# Recognition of a Helical, Leucine-Rich Surface by a Three-Helix Minibinder

The target is a RovC-like DNA-binding domain-containing protein, annotated as a type VI secretion system transcription factor, from Alphaproteobacteria; the sequence may be one domain of it. The binder is an 81-residue minibinder.

Target sequence: MGQKTRRRRRMAPALDPKIADAAPWSEGLTDYDLDHLIVYLRLLDARHDNADWREVALVVLRRDAAQDEDLARACWETHLKRAEWMTRKGYKALLAAKIDRTV

Starting binder sequence: MSAKEIKEEKQEEFMAYLKENGNVELDEEEQAIFEEMMRRLERLEEKANGEEMTEEELERMIEIYFIIEIIILYILKQKQQ

Modelled complex:
């Protein structure tokens, strides 16, 4: 069942990807990051607009703080921190990324 | 280095990348996202020029600028060989 992955459906960043409960953290760029660039943009837009984190978690991350506040908050915080990392470290990592498939 | 200086440095790298890699063929979805991202960059520049901003507000706007550039770079790099 789904044992081999040969799926390369889209080359564009995903507009509505699946959201992990917490953003994976790594010292380098991850495939999760590449799949979630639009999410990171929306989080940074919302923070620039001083949006309520509960609304952001619901709308952008599909986590409802009214149902599970701790999960929604952790989801929001970790993805926002990862988005910030992307702007500082991920930019150069993407420019330097080979290119070569193993990184 | 100030936020403005960091933005200027990264913008130079970004523009150089675009000039070197500029004519990749994009499908309709990629093209639409690319064009929207370019429009967002233009609006951010207009907003920055038209308003007084604290250093913190400028830093936040620059983060948005960089993530938009990352999206564009990713689209273009996916087309490279």
């Amino acid at each position: 069942m789904g044992q081999k992955t040969r799926r390369r459906r889209r080359m564009a960043p995903a507009l509505d990807p699946k959201i992990a409960d917490a953003a994976p953290w790594s010292e380098g760029l991850t495939d999760y990051d590449l799949d979630h660039l639009i999410v990171y943009l929306r989080l940074l837009d919302a923070r620039h607009d001083n949006a309520d984190w509960r609304e952001v978690a619901l709308v952008v991350l599909r986590r409802d703080a009214a149902q599970d506040e701790d999960l929604a908050r952790a989801c929001w915080e970790t993805h926002l921190k990862r988005a910030e990392w992307m702007t500082r470290k991920g930019y150069k990592a993407l420019l330097a990324a080979k290119i070569d498939r193993t990184v | 280095m100030s936020a403005k200086e960091i933005k200027e440095e990264k913008q130079e790298e970004f523009m150089a990348y675009l000039k070197e890699n500029g004519n990749v063929e994009l499908d309709e979805e990629e093209q639409a996202i690319f064009e929207e991202m370019m429009r967002r960059l233009e609006r951010l520049e207009e907003k920055a020029n038209g308003e007084e901003m604290t250093e913190e507000e400028l830093e936040r706007m620059i983060e948005i600028y960089f993530i938009i550039e990352i999206i564009i770079l990713y689209i273009l790099k996916q087309k490279q060989q």

The site combines target helices, lined with leucines such as Leu37, Leu41 and Leu94, with loops that include Met11 and Pro13. Tyr91 adds an aromatic surface, and charged residues such as Arg47 and Asp45 lie among the nonpolar ones. The binder faces this site with three helices, the third supplying most of the contacts.

Structures and effects alike are computed: each sequence change is judged by a prediction model's own score for the interface, not by experiment. Each design is compared with the parent, the best design so far.

## 1. Gln78Ile

Residue 78 lies near the end of binder helix 3, where the parent's glutamine rests against the target's Met11. The swap replaces a polar side chain with a branched, nonpolar one.

The design is far inferior by the score, and the parent stays. The model no longer settles on a reliable placement of the binder, so no new contact can be read. A nonpolar residue beside methionine is not an obvious mismatch, and the old contact does not explain so large a loss.

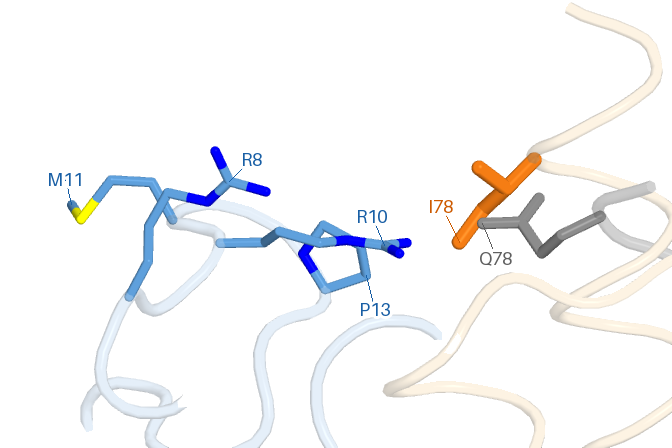
Close-up of Gln78Ile near the target's Arg8, Arg10, Met11 and Pro13, with the old side chain gray, the new one orange and the target's residues blue. Each close-up shows one of several predicted models, with close polar atoms joined by dashes; some don't hold up in repeat predictions, and the text doesn't count them.

## 2. Glu30Asp, Tyr74Asp

Glu30, on binder helix 2, only grazes the target's Ala12. Tyr74, on helix 3, is more engaged, lying against the target's Pro13, Leu34 and Leu37. Both positions become aspartate.

The pair is predicted to destabilize the complex strongly, so the parent is kept. The binder's placement becomes unreliable. A likely reason is that a small, charged aspartate at 74 cannot replace an aromatic ring among nonpolar neighbors, though the two swaps are not tested apart.

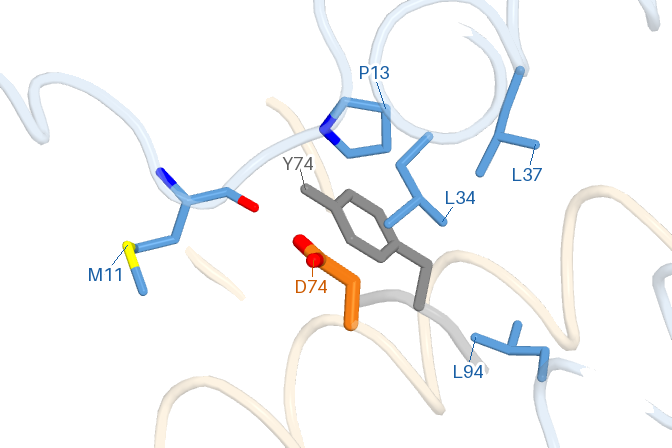
Close-up of Tyr74Asp, the variant laid onto the earlier design's pose, with the target's Met11, Pro13, Leu34, Leu37 and Leu94.

## 3. Glu57Lys, Tyr74Trp, Ile75Gln, Lys77Arg

All four positions are on binder helix 3. In the parent, Glu57 brushes the target's His48, Tyr74 sits against Pro13, Leu34 and Leu37, Ile75 also meets Pro13, and Lys77 lies along Leu94 and Leu95.

Predicted binding is far weaker, and the parent is unchanged. Again the model gives no dependable arrangement to inspect. Glutamine at 75 is less suited than isoleucine to a nonpolar contact with proline, which may contribute, but the blame cannot be divided among four simultaneous swaps.

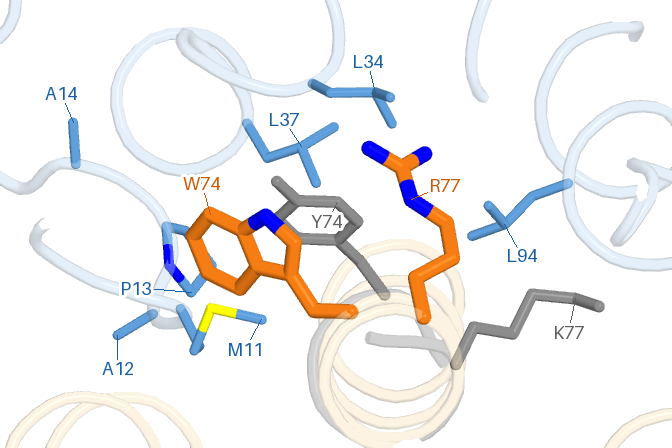
Close-up of Tyr74Trp and Lys77Arg, the variant laid onto the earlier design's pose, with the target's Met11, Ala12, Pro13, Ala14, Leu34, Leu37 and Leu94.

## 4. Glu57Tyr

Here position 57 changes alone. The parent's glutamate makes only slight contact with the target's His48; the swap offers a larger, aromatic side chain.

The predicted effect is negative, and the parent carries on. Tyr57 does lie more fully against His48, yet the score falls. The contacts do not explain this result; they show only that a fuller local contact need not improve the interface as a whole.

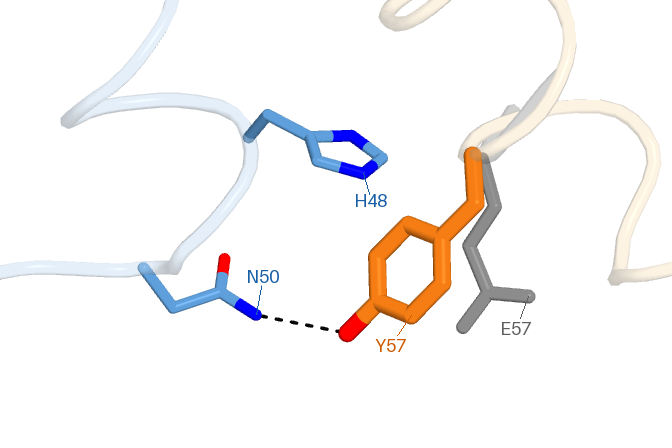
Close-up of Glu57Tyr with the target's His48 and Asn50.

## 5. Glu13Met, Leu73Arg

Glu13 on binder helix 1 and Leu73 on helix 3 both rest against the target's Leu95, and Leu73 also touches Tyr91. The first swap removes a charge; the second introduces one.

This design is predicted to bind much worse than the parent, which remains in place. The binder loses its dependable position. Arginine's charge probably fits poorly where leucine had met largely nonpolar surfaces, but the contribution of Glu13Met is unknown.

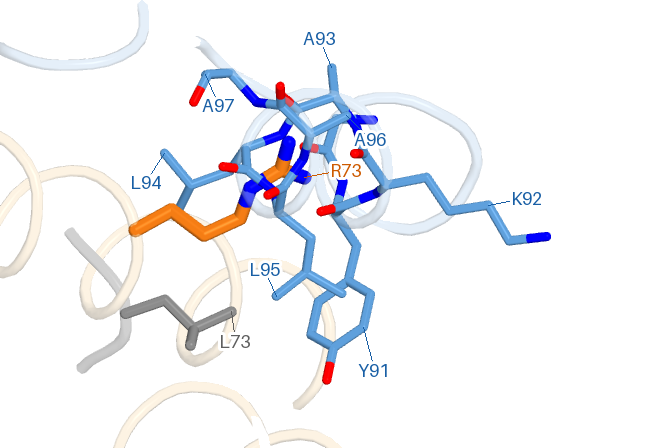
Close-up of Leu73Arg, the variant laid onto the earlier design's pose, with the target's Gly90, Tyr91, Lys92, Ala93, Leu94, Leu95, Ala96 and Ala97.

## 6. Leu73Ile

Position 73 is revisited with a nonpolar replacement. The parent's leucine lies against the target's Tyr91 and Leu95; isoleucine has the same number of carbons but branches closer to the backbone.

The design is superior by the score and becomes the new parent. Ile73 keeps both contacts and adds the target's Leu94, while the binder's Phe66 now reaches Tyr91. A backbone hydrogen bond from Lys10 to Tyr91 is lost. The broader nonpolar contact is a plausible source of the gain.

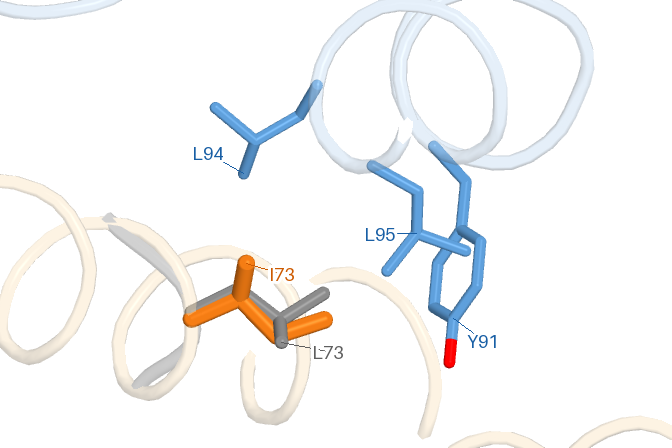
Close-up of Leu73Ile with the target's Tyr91, Leu94 and Leu95.

## 7. Ile70Met

Ile70, in the middle of the helix 3 surface, touches the target's Leu37, Met86, Tyr91 and Leu94. Methionine is also nonpolar, but longer and more flexible.

The score is essentially level with the parent's, and the parent is retained. Met70 keeps all four contacts and adds Gly90. Elsewhere, the binder's Ile67 gains the target's Thr87, and Glu30 loses Ala12. One nonpolar side chain seems able to stand in for the other here.

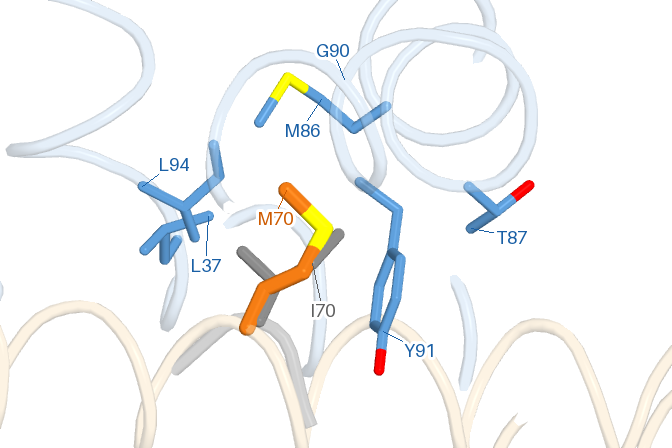
Close-up of Ile70Met with the target's Leu37, Met86, Thr87, Gly90, Tyr91 and Leu94.

## 8. Glu63Ile, Ile64Val

These neighbors lie on binder helix 3. Glu63 rests against the target's Thr87 but sits near the like-charged Glu84. Ile64 contacts Leu44 and His48. One swap removes a charge, the other shortens a nonpolar side chain.

Predicted binding is far weaker, leaving the parent as it was. The binder moves on the target: Ile63 meets Thr87 and Tyr91, while Val64 has only slight contact with Leu41 and Thr87. The binder's Glu36 gains a salt bridge with Arg42, but Phe66 loses Thr87 and Lys10 loses Tyr91. Valine's smaller size may weaken the packing, although the pair cannot be separated.

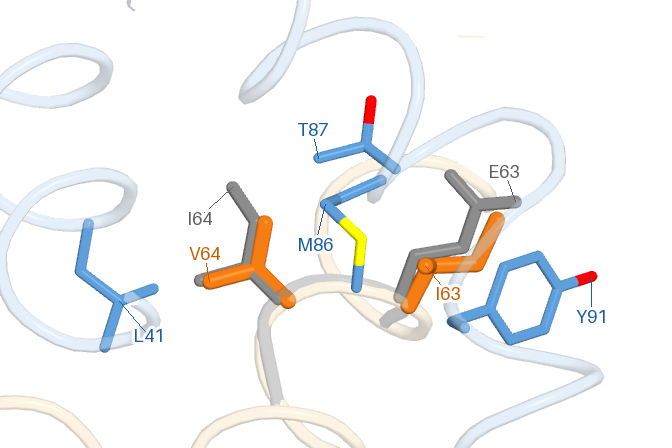
Close-up of Glu63Ile and Ile64Val, the old binder laid onto the new pose, with the target's Leu41, Met86, Thr87 and Tyr91.

## 9. Lys10Leu

Lys10, on binder helix 1, lies against the target's Tyr91. Leucine removes the positive charge and the capacity for side-chain hydrogen bonding.

The design is inferior by the score, and the parent holds. Leu10 still meets Tyr91, while two contacts elsewhere disappear: the binder's Glu30 with Ala12, and its Arg40 with Leu41. Because the packing on Tyr91 was already present, the swap may simply offer nothing new to offset the loss of lysine's polar character.

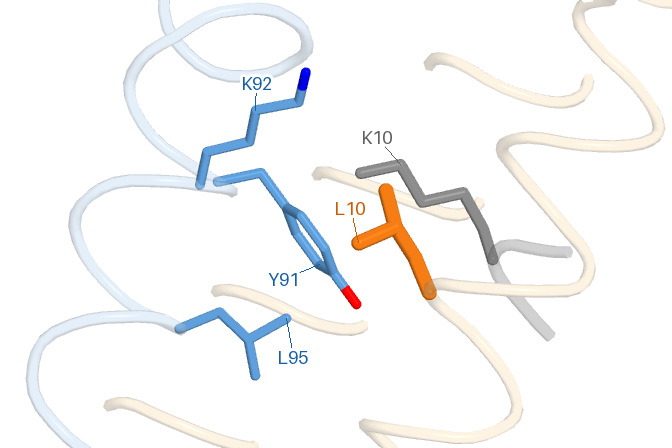
Close-up of Lys10Leu with the target's Tyr91, Lys92 and Leu95.

## 10. Met61Asp, Phe66Ala, Ile67Leu, Ile70Met

Four helix 3 residues change together. Met61 skims the target's His48; Phe66 touches Thr87 and Tyr91; Ile67 packs among Tyr40, Leu41 and Leu44; and Ile70 meets Leu37, Met86, Tyr91 and Leu94.

The group is predicted to stabilize the complex, and this design becomes the parent. Asp61 still skims His48, and Ala66 retains both of the old contacts. Leu67 adds Leu37 and Thr87, while Met70 gives up Leu37 and gains Gly90. Lys10 and Arg40 lose their packing on Tyr91 and Leu41. Leu67's wider nonpolar contact may help, but the improvement belongs only to the set.

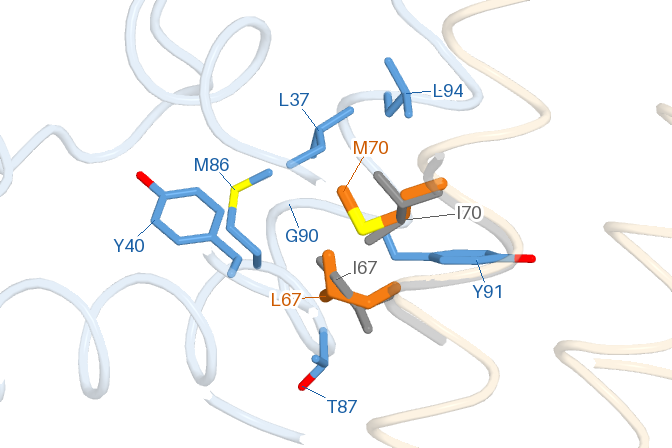
Close-up of Ile67Leu and Ile70Met with the target's Leu37, Tyr40, Met86, Thr87, Gly90, Tyr91 and Leu94.

## 11. Lys10Leu

The same swap is now placed on the new parent, where Lys10 has a different set of contacts. Its side chain hydrogen-bonds to the backbone of the target's Thr87, and its own backbone hydrogen-bonds to Tyr91.

There is no meaningful predicted change, so the parent is not replaced. Both hydrogen bonds give way to packing of Leu10 on Tyr91. This time the nonpolar contact is new, and it may roughly compensate for the lost polar ones.

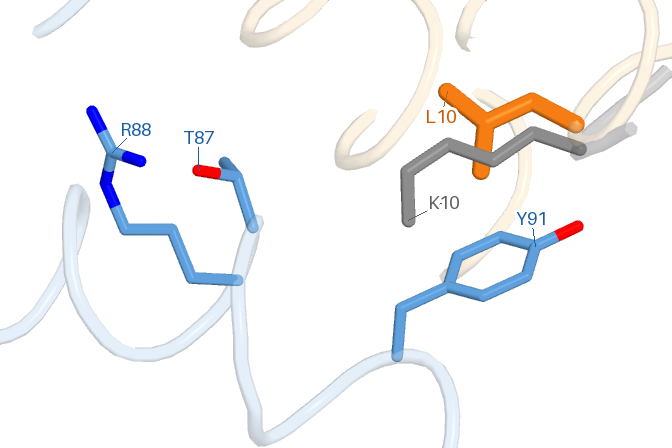
Close-up of Lys10Leu with the target's Thr87, Arg88 and Tyr91.

## 12. Lys77Glu

Near the end of binder helix 3, Lys77 forms side-chain hydrogen bonds to the backbone of the target's Leu94, Leu95 and Ala97. It also lies against Leu94, Leu95 and Ile99. The swap reverses its charge.

The predicted effect is strongly negative, and the parent persists. Glu77 turns to a salt bridge with the target's Arg101 and contact with Lys98. Elsewhere, the binder's Lys10 gains Tyr91 and its Ile33 gains Ile38. These additions apparently do not repay the hydrogen bonds and nonpolar contacts given up by lysine.

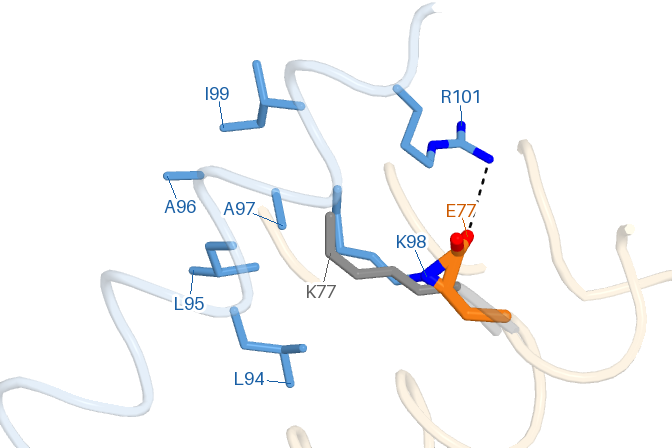
Close-up of Lys77Glu with the target's Leu94, Leu95, Ala96, Ala97, Lys98, Ile99 and Arg101.

## 13. Arg60Pro, Glu63Ile

On binder helix 3, Arg60 lightly touches the target's His48. Glu63 forms a salt bridge with Arg47 and rests against Thr87. The swaps bring in a proline and a nonpolar isoleucine.

Together they are predicted to destabilize the complex greatly; the parent stands. Pro60 keeps the light touch on His48, and Ile63 packs on Leu44 and Thr87 without the salt bridge. Proline's poor fit within helices and the loss of a favorable charge pair could each contribute, but their effects remain mixed.

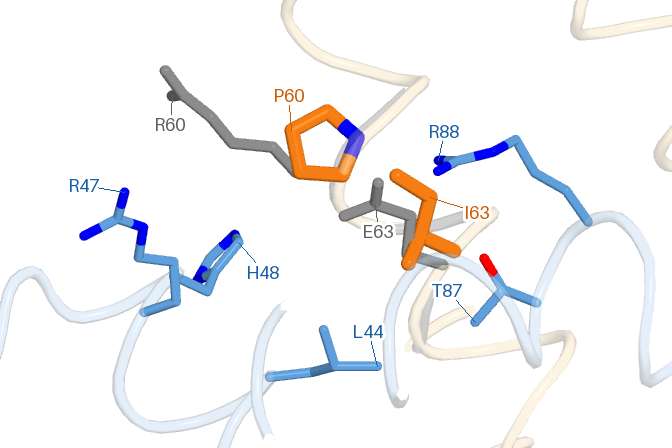
Close-up of Glu63Ile and Arg60Pro with the target's Leu44, Arg47, His48, Thr87 and Arg88.

## 14. Glu69Gln, Gln78Ile

Glu69 hydrogen-bonds to the target's Tyr91 and lies against its ring. Farther along binder helix 3, Gln78 contacts Arg10 and hydrogen-bonds to the backbone of Met11. One swap neutralizes a charge; the other brings back isoleucine at 78.

Predicted binding is stronger, making this design the parent. Gln69 preserves both interactions with Tyr91. Ile78 exchanges its predecessor's hydrogen bond for packing on Met11 and keeps Arg10, while the binder's Lys10 regains Tyr91. Nonpolar contact with Met11 may help in this setting, but Gln78Ile alone fares far worse on the starting design, so it earns no separate credit.

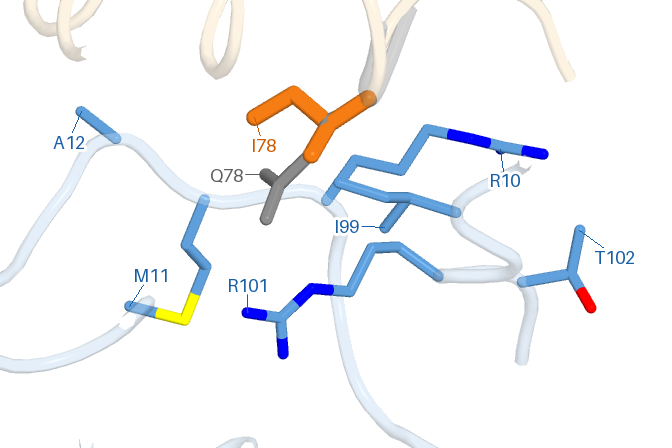
Close-up of Gln78Ile with the target's Arg10, Met11, Ala12, Ile99, Arg101 and Thr102.

## 15. Glu29Lys

Glu29, on binder helix 2, lies against the target's Ala12. Lysine reverses its charge.

By the score, parent and variant are practically equal, and the parent is kept. Lys29 has no lasting contact with the target. Meanwhile, the binder's Tyr74 gains a hydrogen bond to the backbone of Met11, and its Lys79 comes near the like-charged Arg9. The small contact with Ala12 appears dispensable.

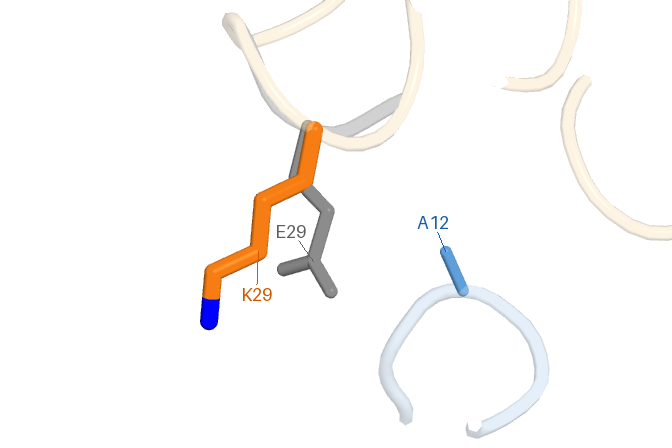
Close-up of Glu29Lys with the target's Ala12.

## 16. Glu13Val, Glu29Ser, Met70Val, Lys77Thr

This design changes all three binder helices. Glu13 pairs with the target's Lys92 and touches Leu95; Glu29 lies against Ala12; Met70 meets Met86, Gly90, Tyr91 and Leu94; and Lys77 hydrogen-bonds to the backbone of Leu94, Leu95 and Ala97 while packing on Leu94, Leu95 and Ile99.

The combination is predicted to bind far worse, and the parent is retained. Val13 only skims Tyr91 and Leu95, Ser29 has no lasting contact, and Thr77 merely grazes Arg101. Val70 reaches Leu37 but loses Met86 and Gly90. The shorter side chains probably surrender too much contact overall, with no single swap isolated.

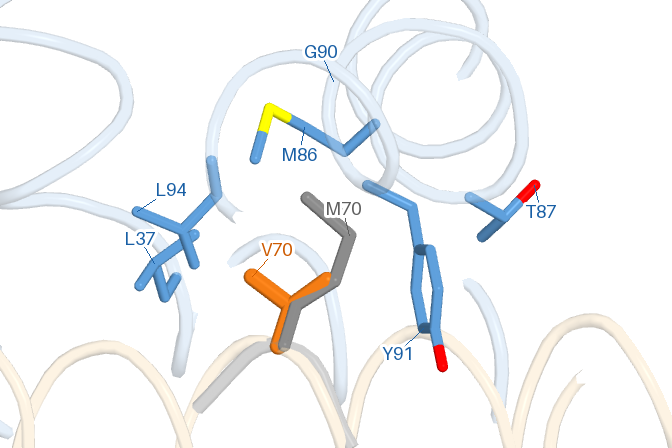
Close-up of Met70Val with the target's Leu37, Met86, Thr87, Gly90, Tyr91 and Leu94.

## 17. Glu59Gln

Glu59, on binder helix 3, makes no lasting contact with the target. The swap removes its charge while keeping a similar size.

The predicted effect is neutral, so the parent does not change. Gln59 makes a slight contact with the target's Arg88, and the binder's Tyr74 gains a hydrogen bond to the backbone of Met11. The position is probably too peripheral for this modest change to matter.

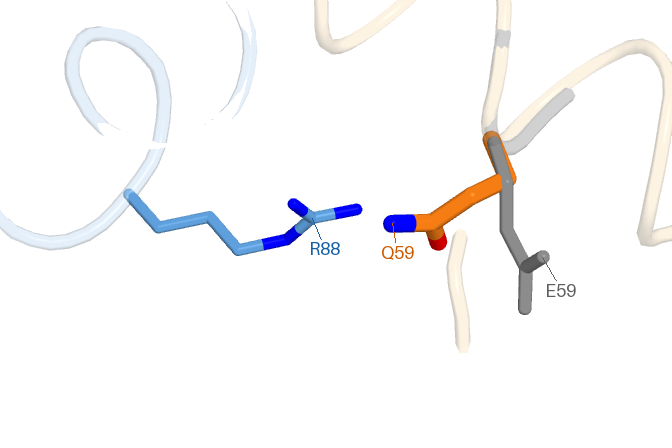
Close-up of Glu59Gln with the target's Arg88.

## 18. Glu36Asp

Glu36, on binder helix 2, also lacks lasting contact with the target. Aspartate keeps the negative charge on a shorter side chain.

The variant scores about the same as the parent, which stays in place. Asp36 makes no lasting contact either. With the charge preserved and no direct interaction at stake, the lack of change is unsurprising.

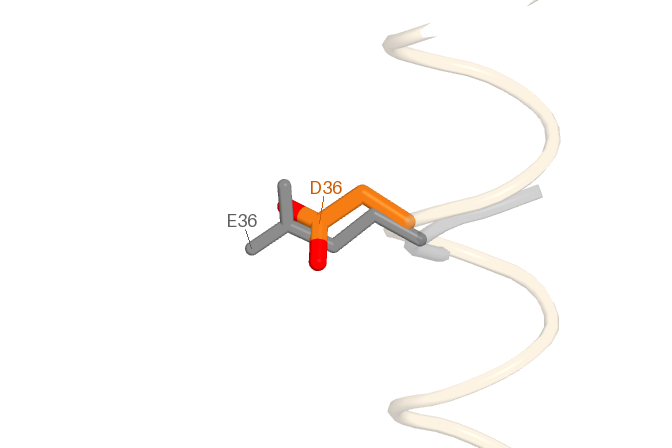
Close-up of Glu36Asp, with no target residue close enough to be drawn.

## The best design and what the target wants

The best design overall is the parent established by Glu69Gln with Gln78Ile. It is far superior to the starting design by the score, and its predicted interface is confident.

Best binder sequence: MSAKEIKEEKQEEFMAYLKENGNVELDEEEQAIFEEMMRRLERLEEKANGEEMTEEELERDIEIYALIQMIIIYILKIKQQ

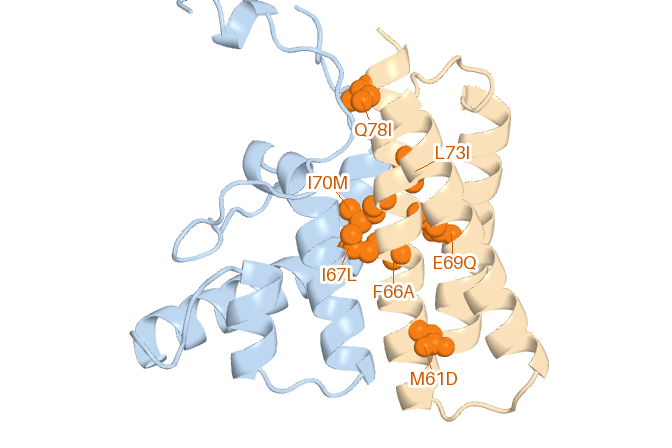
The whole complex, with the target pale blue, the binder pale orange, and side chains that differ from the start shown as orange spheres.

The predictions favor a broad nonpolar face on binder helix 3. Leu67 spans the target's Leu37, Tyr40, Leu41, Leu44 and Thr87, while Ile73 lies against Leu94 and Leu95. Isoleucine at 73 is the clearest single improvement; arginine there appears only in a failing pair. Position 70 accepts isoleucine or methionine equally well when tested alone, while valine appears only in an unfavorable group. Tyr74 suits the surface formed by Pro13, Leu34 and Leu37, and both designs that replace it fare far worse, though always with other swaps.

Polar residues matter at particular places. Lys77 is best kept: glutamate alone is strongly unfavorable, and arginine and threonine occur only in losing combinations. Glu63 pairs with the target's Arg47 and Arg88, and both designs with isoleucine there do badly, again alongside other changes. Glu13 pairs with Lys92 and seems worth keeping, with the same reservation. At 10, lysine is the safer choice, since leucine is worse in one parent and neutral in another. Isoleucine at 78 depends on its setting.

Positions 29, 36 and 59 tolerate the single swaps tried, so they offer little leverage. The predictions advise against tyrosine at 57, charge placed into the leucine-rich surface, and proline within helix 3, although the last two warnings rest on combined swaps. Added contacts alone are not a reliable guide: what the model favors is a nonpolar face that fits the target's leucines, framed by a few well-placed polar and charged residues.